# Fitting antibody loops to a MIP18 family-like domain

The starting design is an antibody Fv that sits against a MIP18 family-like domain-containing protein, with its heavy-chain CDR-H3 loop at the center of the interface. All structures and binding effects described here are computed predictions, not laboratory measurements.

Target sequence: MIEELSEENVRKILSVVKHPAIDRSLLDLGILKKITVEESRVIITLALPFSGIPKQIEDYLAHSVREPIKNLGYEVEVKTTVMNQEELQKFLAMEKEAWGI

Starting design: VH: QVQLVQSGAEVKKPGASVKVSCKASGYTFTRYYIHWVRQAPGQGLEWVGWINPDDGGTFYAQKFRGRVTMTRDTSISTAYMELSRLRSDDTAVYYCARGRASFFGFILDYWGRGTLVTVSS VL: QAVLTQPPSVSGAPGQRVTISCTGSSSNIRDGYFVHWYQQLPGTAPKLLIYGNNIRLSGVPDRFSGSKSGTSASLAITGLQAEDEADYYCQSHEGNYDAVVFGGGTQLTVL

Co-folded model of the target and the binder:
Amino acid sequence: MIEELSEENVRKILSVVKHPAIDRSLLDLGILKKITVEESRVIITLALPFSGIPKQIEDYLAHSVREPIKNLGYEVEVKTTVMNQEELQKFLAMEKEAWGI
Amino acid sequence: QVQLVQSGAEVKKPGASVKVSCKASGYTFTRYYIHWVRQAPGQGLEWVGWINPDDGGTFYAQKFRGRVTMTRDTSISTAYMELSRLRSDDTAVYYCARGRASFFGFILDYWGRGTLVTVSS
Amino acid sequence: QAVLTQPPSVSGAPGQRVTISCTGSSSNIRDGYFVHWYQQLPGTAPKLLIYGNNIRLSGVPDRFSGSKSGTSASLAITGLQAEDEADYYCQSHEGNYDAVVFGGGTQLTVL
């Protein structure tokens, strides 16, 4: 029996997912931009600070958001987009604050 | 405070092996790569390779493949680099450095003080 | 095989400006590949100075700046001080960010 999944529930599940190198969640960093829930499918949009980021990081991010939702029995599509200037400035400020050097 | 504390200097004969350790503290060991970089006397920096402490995955510079092995022990937050079949041109300071896997690629943000390995007959 | 070329040495008088170039190829310095800069004071380990082409670490004076254009990057140091005397290395990547590559290093002398 498949439970109905809401955008709010998906966001809560993904709220603990952290960046691999920044001690902040993908939600706080603005990387987790959009969640769309359909009958049996979840579409997750990740906003990236640049086009052409390292493939290792892109794959890690996609996997980290896909697996928790896939394990609930839903098909997951992960899309990427590039941050606008406002999103980028907020991301860079938060990354610098969280780096801890 | 992030620290990388390396093992002490080594003197080896050609043909021997050396194993250098790098103990990390002040951060979550499995969240960052450990890179090894060497510097021969009077020379520049030469990248040797990296280890991902989370899964033990490694990647070595082509020059060192077949002679270098990188390992880690997550229970004591320590990375190791072993270099075999030593020759005199392996004489160098061997640094470990924390590698941040970022949107900008690998950034080596904290370095150990280095371990001098001297290979002489 | 990627090679990052830096001048072996540069010099300047106190208060002057110097630049240190880092020239690569499309395999290691291009769109989407970033350049980082390290300072190595005599007898010490390298220290990260600038990352992402032009982003200074906290505590790095703003007289240090970086830029990138095409397959070349540059570190500029203004208002030279005696303590800036060091070796400087650029770093980039090769492959799909699997391999790290360093420049040959530049010895800065403050006259």

Numbering runs sequentially along each chain, and antibody residues are labeled heavy or light.

Heavy Phe103 reaches into a largely hydrophobic pocket whose lining includes target Ile31, Phe50, Ile57 and Phe91. Heavy Arg100, Ile107 and Asp109 gather around target Trp99. The light chain flanks them, with CDR-L1 beside target Phe50, CDR-L2 near target Ile101, and CDR-L3 at target Pro54 and Gln56. Each variant is made from, and compared with, the best design so far, called the template.

## CDR-L1 and target Phe50

The first variant has histidine in place of light Phe34, and the predicted outcome is a more stable complex. Both rings rest against target Phe50, while heavy Arg100 stops packing against target Ala21. Histidine offers a smaller, more polar ring, but the contacts do not show why that helps. This variant becomes the template.

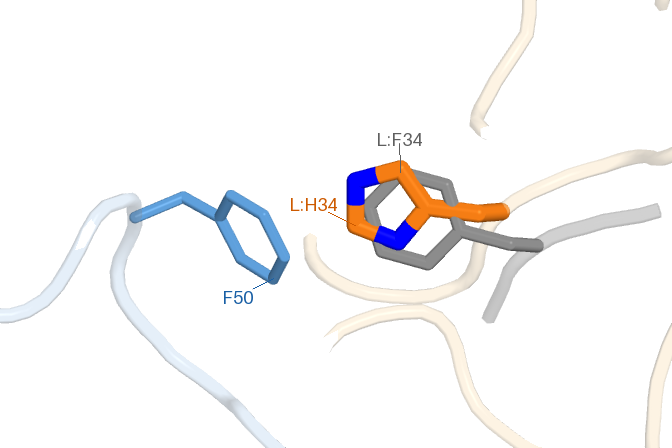
Histidine in place of light Phe34 beside target Phe50, with the old side chain gray, the new one orange and the target blue. In every panel, a dashed line is a polar contact in that particular model; the description keeps to bonds found in a majority of the models.

Valine in place of light His34 greatly weakens predicted binding. The antibody can no longer be placed reliably, so there are no new contacts to inspect. A short, branched side chain may be a poor replacement for the flat face that histidine and phenylalanine both offer target Phe50. Light His34 stays.

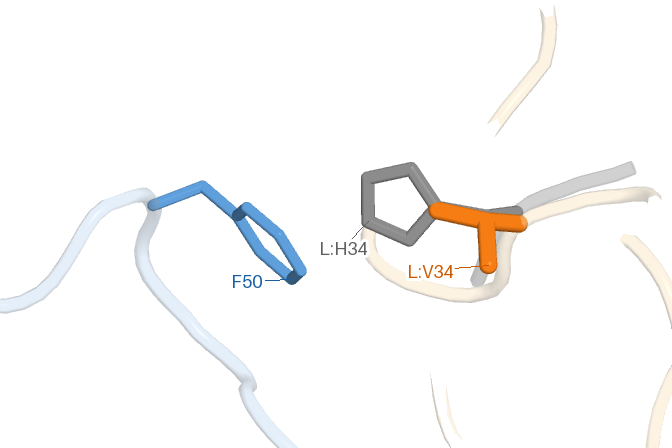
Valine in place of light His34, shown with target Phe50.

## CDR-H3 and the surrounding loops

According to the prediction, a variant with aspartate in place of heavy Gly57 and alanine in place of heavy Phe104 binds worse than the template. Heavy position 57, in CDR-H2, makes no consistent contact in either form. Heavy Phe104 lies against target Phe50 and Leu92, and alanine keeps neither contact. A salt bridge from heavy Arg100 to target Glu95 also disappears, although light Tyr51 gains a hydrogen bond to that glutamate. The missing ring is the likelier cause, but the pairing prevents a firm assignment. Neither substitution is kept.

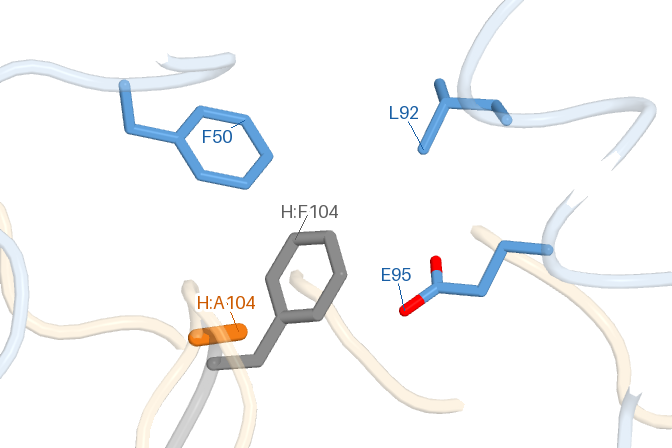
Alanine in place of heavy Phe104, with target Phe50, Leu92 and Glu95.

Putting arginine in place of heavy Ser102 and leucine in place of heavy Ile107 is expected to yield a far looser binder. In the template, the serine grazes target Pro54 and Ile57, and the isoleucine leans on target Trp99. The variant has no dependable binding position and is set aside. A bulky charge may fit badly beside nonpolar residues, or leucine's different branching may disturb the fit against the tryptophan.

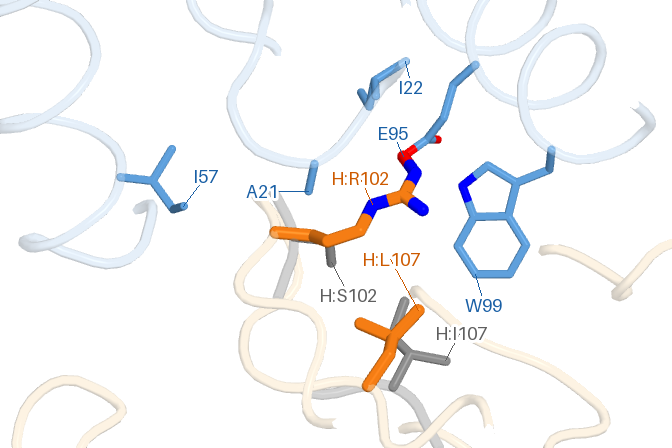
Arginine in place of heavy Ser102 and leucine in place of heavy Ile107, with target Ala21, Ile22, Ile57, Glu95 and Trp99.

With phenylalanine in place of both heavy Ala101 and light His93, the computed outcome is a much more stable complex. The alanine only brushes target Ala21 and Ile57, whereas heavy Phe101 spreads across target Pro54, Gln56 and Ile57. Heavy Arg100 also regains its packing against target Ala21. Light position 93, in CDR-L3, has no lasting target contact before or after. Covering a mostly nonpolar patch with a ring plausibly explains the gain, though the light-chain change could help indirectly. Both substitutions enter the template.

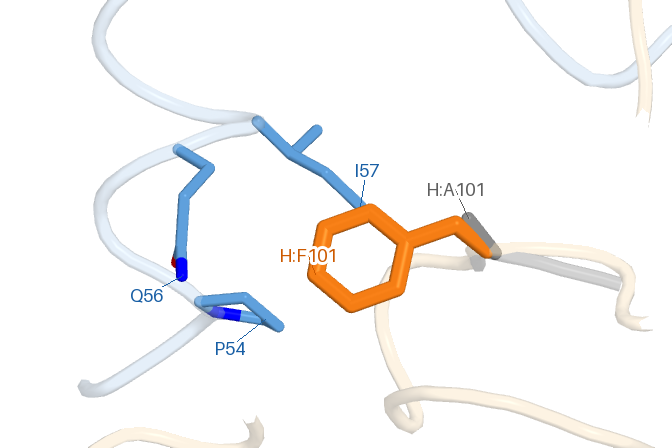
Phenylalanine in place of heavy Ala101, with target Pro54, Gln56 and Ile57.

## The rim and target Trp99

Lysine in place of heavy Arg31, together with alanine in place of light Asp31, weakens modelled binding. In CDR-H1, the arginine's faint contact with target Pro20 is lost, while the CDR-L1 position has no regular partner either way. Heavy Arg100 again loses its packing against target Ala21, but that also happens in the favorable light His34 variant, so the contacts explain little. The template stands.

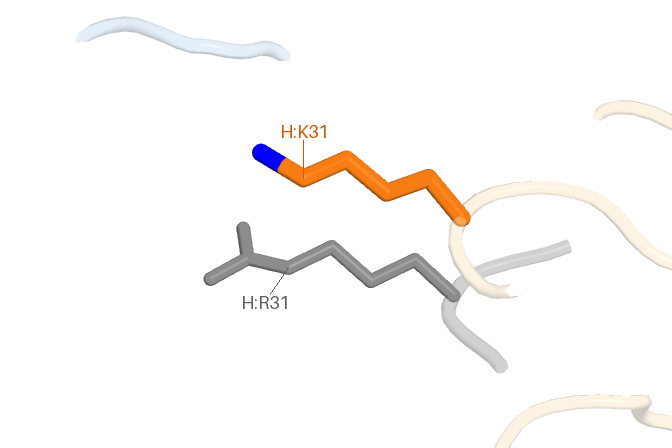
Lysine in place of heavy Arg31, with no target residue near enough to draw.

The variant with alanine in place of heavy Asp109 and phenylalanine in place of light Ser58 is predicted to bind far worse than the template. Alanine still touches target Trp99 but cannot make the aspartate's hydrogen bond to it. In CDR-L2, the serine's slight contact with target Lys96 goes, and the new ring finds no steady partner. Heavy Arg100 also loses both its packing against target Ala21 and its hydrogen bond to that residue's backbone. This suggests a wider disturbance of the polar contacts, to which either substitution could contribute. Both are dropped.

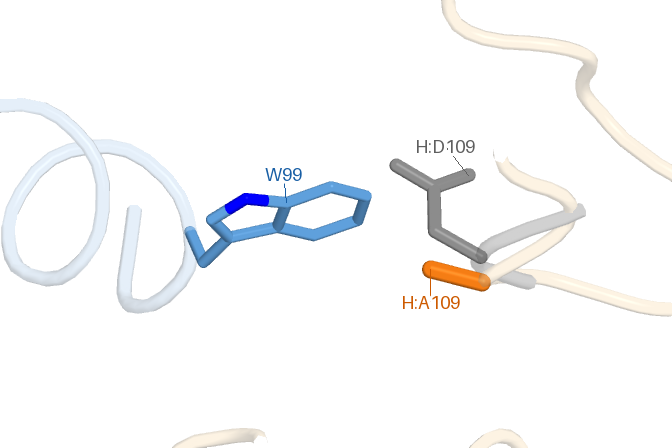
Alanine in place of heavy Asp109, beside target Trp99.

## The middle of CDR-H3

Lysine in place of heavy Phe101 and isoleucine in place of heavy Phe104, applied together, yield a much looser binder in the prediction. No trustworthy arrangement of the complex emerges, and the template stays. The variant removes the ring covering target Pro54, Gln56 and Ile57 as well as a ring against target Phe50. A flexible, charged chain and a branched aliphatic one probably reproduce those surfaces poorly, though their effects cannot be separated.

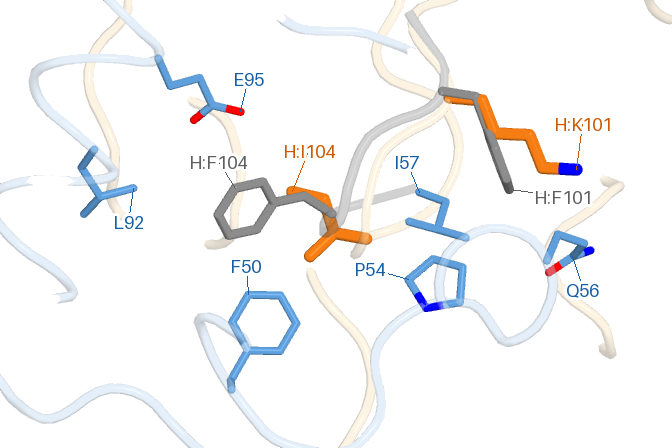
Lysine in place of heavy Phe101 and isoleucine in place of heavy Phe104, laid onto the template's pose near target Phe50, Pro54, Gln56 and Ile57.

For arginine in place of heavy Phe101 and isoleucine in place of light His34, the predicted outcome is a strongly destabilized complex. Again the antibody's position is uncertain, and neither change is kept. Arginine brings charge to the patch around target Pro54 and Ile57. Isoleucine beside target Phe50 resembles the valine tried there earlier, so either substitution might be enough to cause the loss.

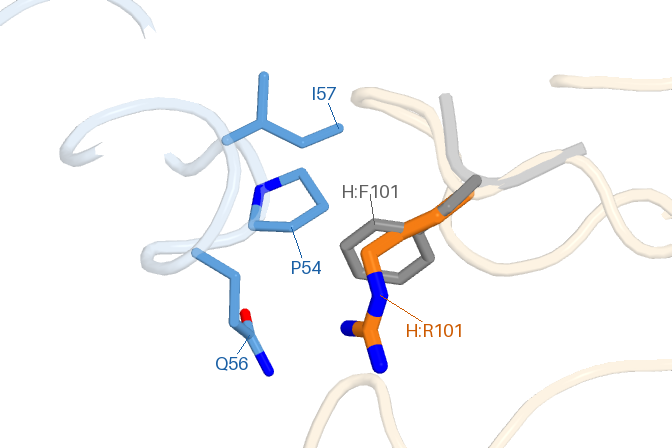
Arginine in place of heavy Phe101, laid onto the template's pose with target Pro54, Gln56 and Ile57.

Tyrosine in place of heavy Phe104, with asparagine in place of light Arg56, strengthens predicted binding. Tyrosine preserves the ring contact with target Phe50, adds packing against target Glu95 and Trp99, and hydrogen-bonds to the glutamate. Light position 56, in CDR-L2, bonds to target Lys96 through its own backbone with either side chain.

The surroundings adjust too. Heavy Ser102 now meets target Trp99, and light Ser58 forms a backbone-to-backbone hydrogen bond with target Ile101. Heavy Asp109 lets go of target Trp99, and heavy Arg100 no longer packs against target Ala21. The added hydroxyl is an appealing explanation for the gain, although the asparagine may contribute. Both substitutions join the template.

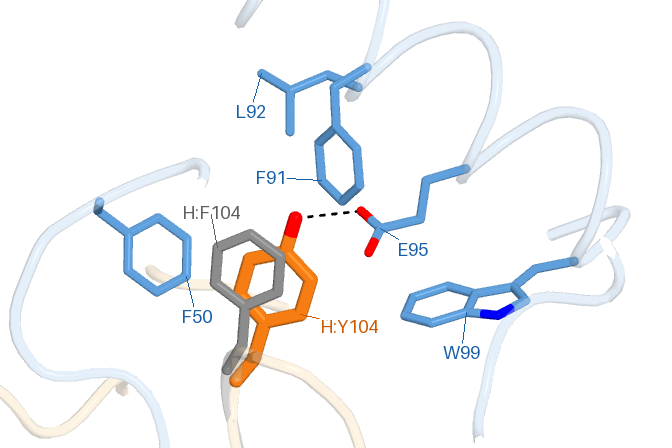
Tyrosine in place of heavy Phe104, with target Phe50, Phe91, Leu92, Glu95 and Trp99.

According to the prediction, the variant with methionine in place of heavy Phe103 and alanine in place of light Asp98 binds far worse than the template. Methionine still meets target His19, Pro49, Phe50, Ile53 and Ile57, but loses the ring's contacts with target Ile31, Leu48, Leu61 and Phe91. The alanine, in CDR-L3, gives up only a marginal contact with target Gln56. An underfilled pocket is the more likely problem, which would mean that shape matters here as well as hydrophobicity. The pair is discarded.

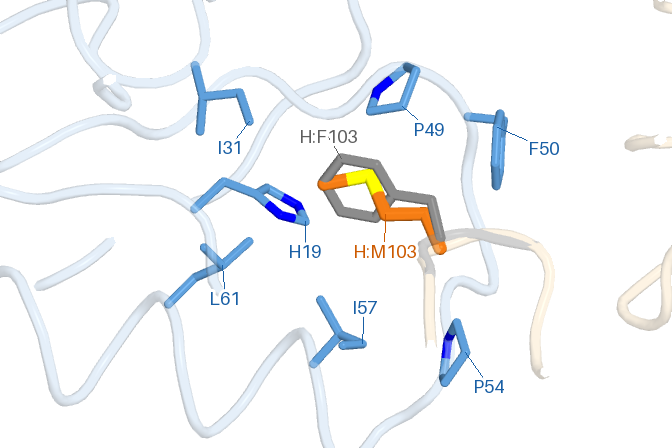
Methionine in place of heavy Phe103, among target His19, Ile31, Pro49, Phe50, Pro54, Ile57 and Leu61.

## The light-chain edge at target Gly52 and Pro54

Leucine in place of heavy Tyr110 and valine in place of light Tyr97 are expected to yield a looser binder. At the end of CDR-H3, leucine loses a glancing contact with target Ile101. In CDR-L3, valine still sits against target Pro54. Aromatic rings often stack well on proline, so valine may make a poorer version of that contact, but neither change is tested alone. Both tyrosines stay.

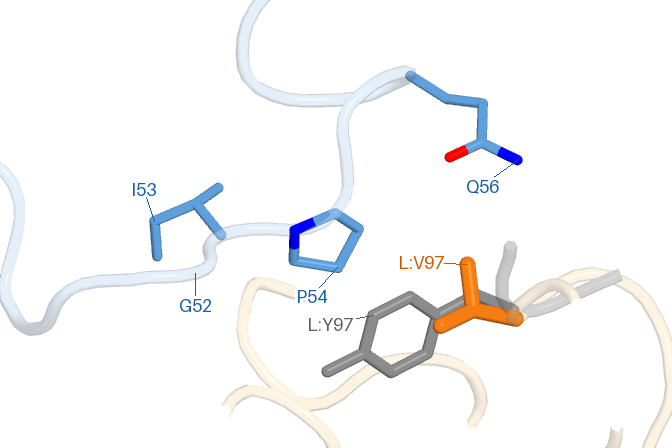
Valine in place of light Tyr97, with target Gly52, Ile53, Pro54 and Gln56.

With aspartate in place of light Gly32 and glutamine in place of light Asn96, the computed stability of the complex is about unchanged. In CDR-L1, aspartate turns a slight contact with target Gly52 into fuller packing. In CDR-L3, the backbone hydrogen bond to target Gln56 fades to a passing touch. The gain and loss may cancel, and the template is retained.

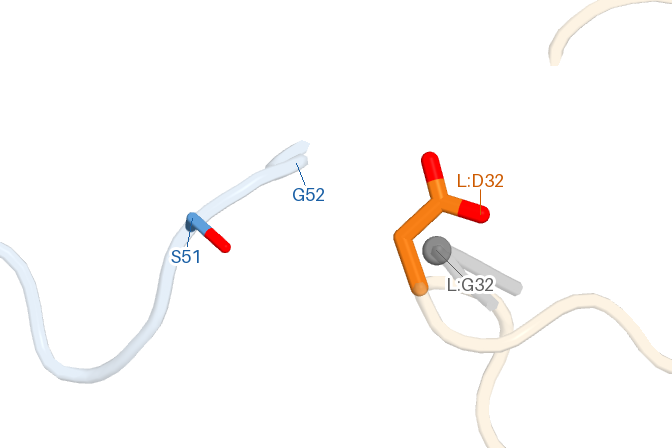
Aspartate in place of light Gly32, beside target Ser51 and Gly52.

## The helix bearing target Glu95 and Trp99

Arginine in place of heavy Ile107, combined with methionine in place of light Gly32, sharply weakens modelled binding. Methionine only skims target Gly52, as glycine does. Arginine still lies against target Trp99, but its neighbors rearrange: heavy Tyr104 and light Tyr51 lose that tryptophan, light Tyr51 also loses target Ile101, and heavy Tyr32 picks up target Trp99 and Gly100. The long, charged side chain may be disrupting this cluster, although a role for methionine cannot be excluded. Neither is adopted.

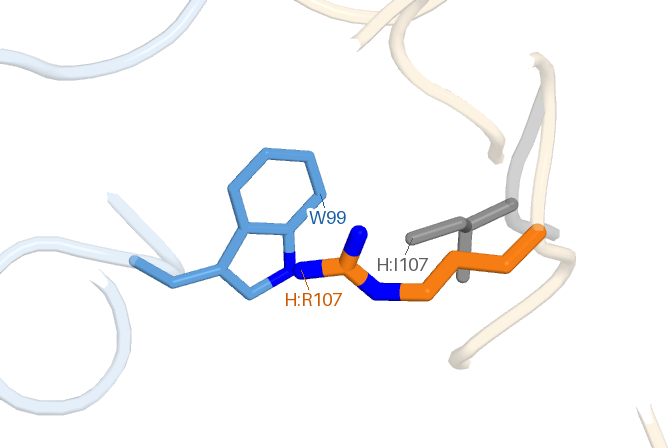
Arginine in place of heavy Ile107, beside target Trp99.

A variant with only asparagine in place of heavy Tyr104 is predicted to bind worse than the template. Asparagine hardly reaches target Phe50, Glu95 and Trp99, and the hydrogen bond to the glutamate is gone. New contacts from light Ile55 to target Leu92 and from light Tyr97 to the backbone of target Gly52 apparently do not compensate. A polar group seems insufficient without the ring's reach and surface, so tyrosine remains.

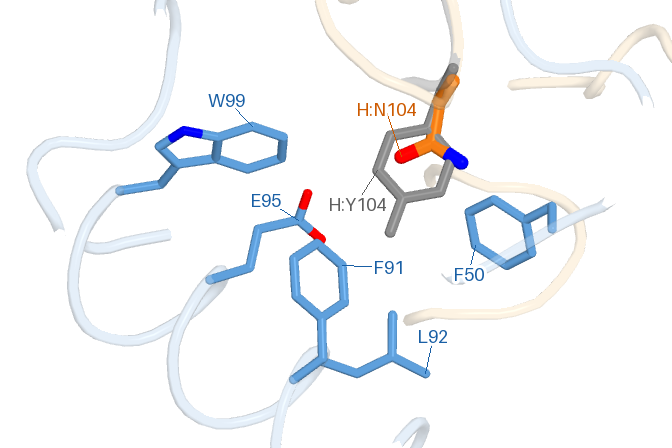
Asparagine in place of heavy Tyr104, with target Phe50, Phe91, Leu92, Glu95 and Trp99.

## CDR-L3 and target Pro54

Histidine in place of light Tyr97 yields a binder predicted to be roughly equivalent to the template. Either ring rests on target Pro54, which suggests that a flat face matters more here than tyrosine's hydroxyl. The substitution is not carried forward.

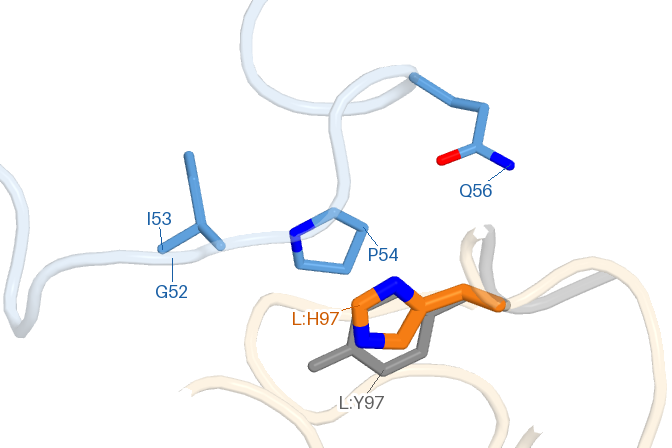
Histidine in place of light Tyr97, with target Gly52, Ile53, Pro54 and Gln56.

## The interface as a whole

The best design carries heavy Phe101 and Tyr104 together with light His34, Asn56 and Phe93. It is predicted to bind far better than the starting design, and its interface is modelled with confidence.

Final design: VH: QVQLVQSGAEVKKPGASVKVSCKASGYTFTRYYIHWVRQAPGQGLEWVGWINPDDGGTFYAQKFRGRVTMTRDTSISTAYMELSRLRSDDTAVYYCARGRFSFYGFILDYWGRGTLVTVSS VL: QAVLTQPPSVSGAPGQRVTISCTGSSSNIRDGYHVHWYQQLPGTAPKLLIYGNNINLSGVPDRFSGSKSGTSASLAITGLQAEDEADYYCQSFEGNYDAVVFGGGTQLTVL

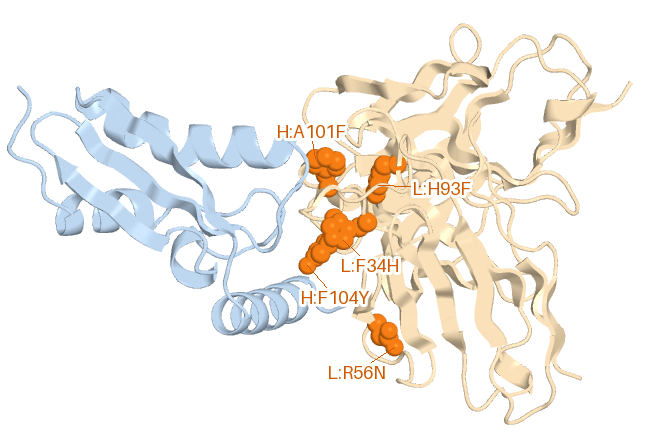
The whole final complex, with the target pale blue, the binder pale orange and the side chains that differ from the start as orange spheres.

The predictions favor an aromatic CDR-H3. Phenylalanine suits heavy position 103, where it fills the hydrophobic pocket, and heavy position 101, where it covers target Pro54, Gln56 and Ile57. Tyrosine suits heavy position 104, combining ring packing with a hydrogen bond to target Glu95. Around target Trp99, the favored design keeps heavy Ser102 small and heavy Ile107 nonpolar. On the light chain, the predictions favor histidine at position 34 against target Phe50, and accept tyrosine or histidine at position 97 against target Pro54.

They disfavor exchanging these rings for small or aliphatic side chains, and placing long, positively charged ones at heavy positions 101, 102 or 107. The evidence is most direct at light positions 34 and 97 and heavy position 104, where single substitutions are tested; the other preferences are inferred from paired changes.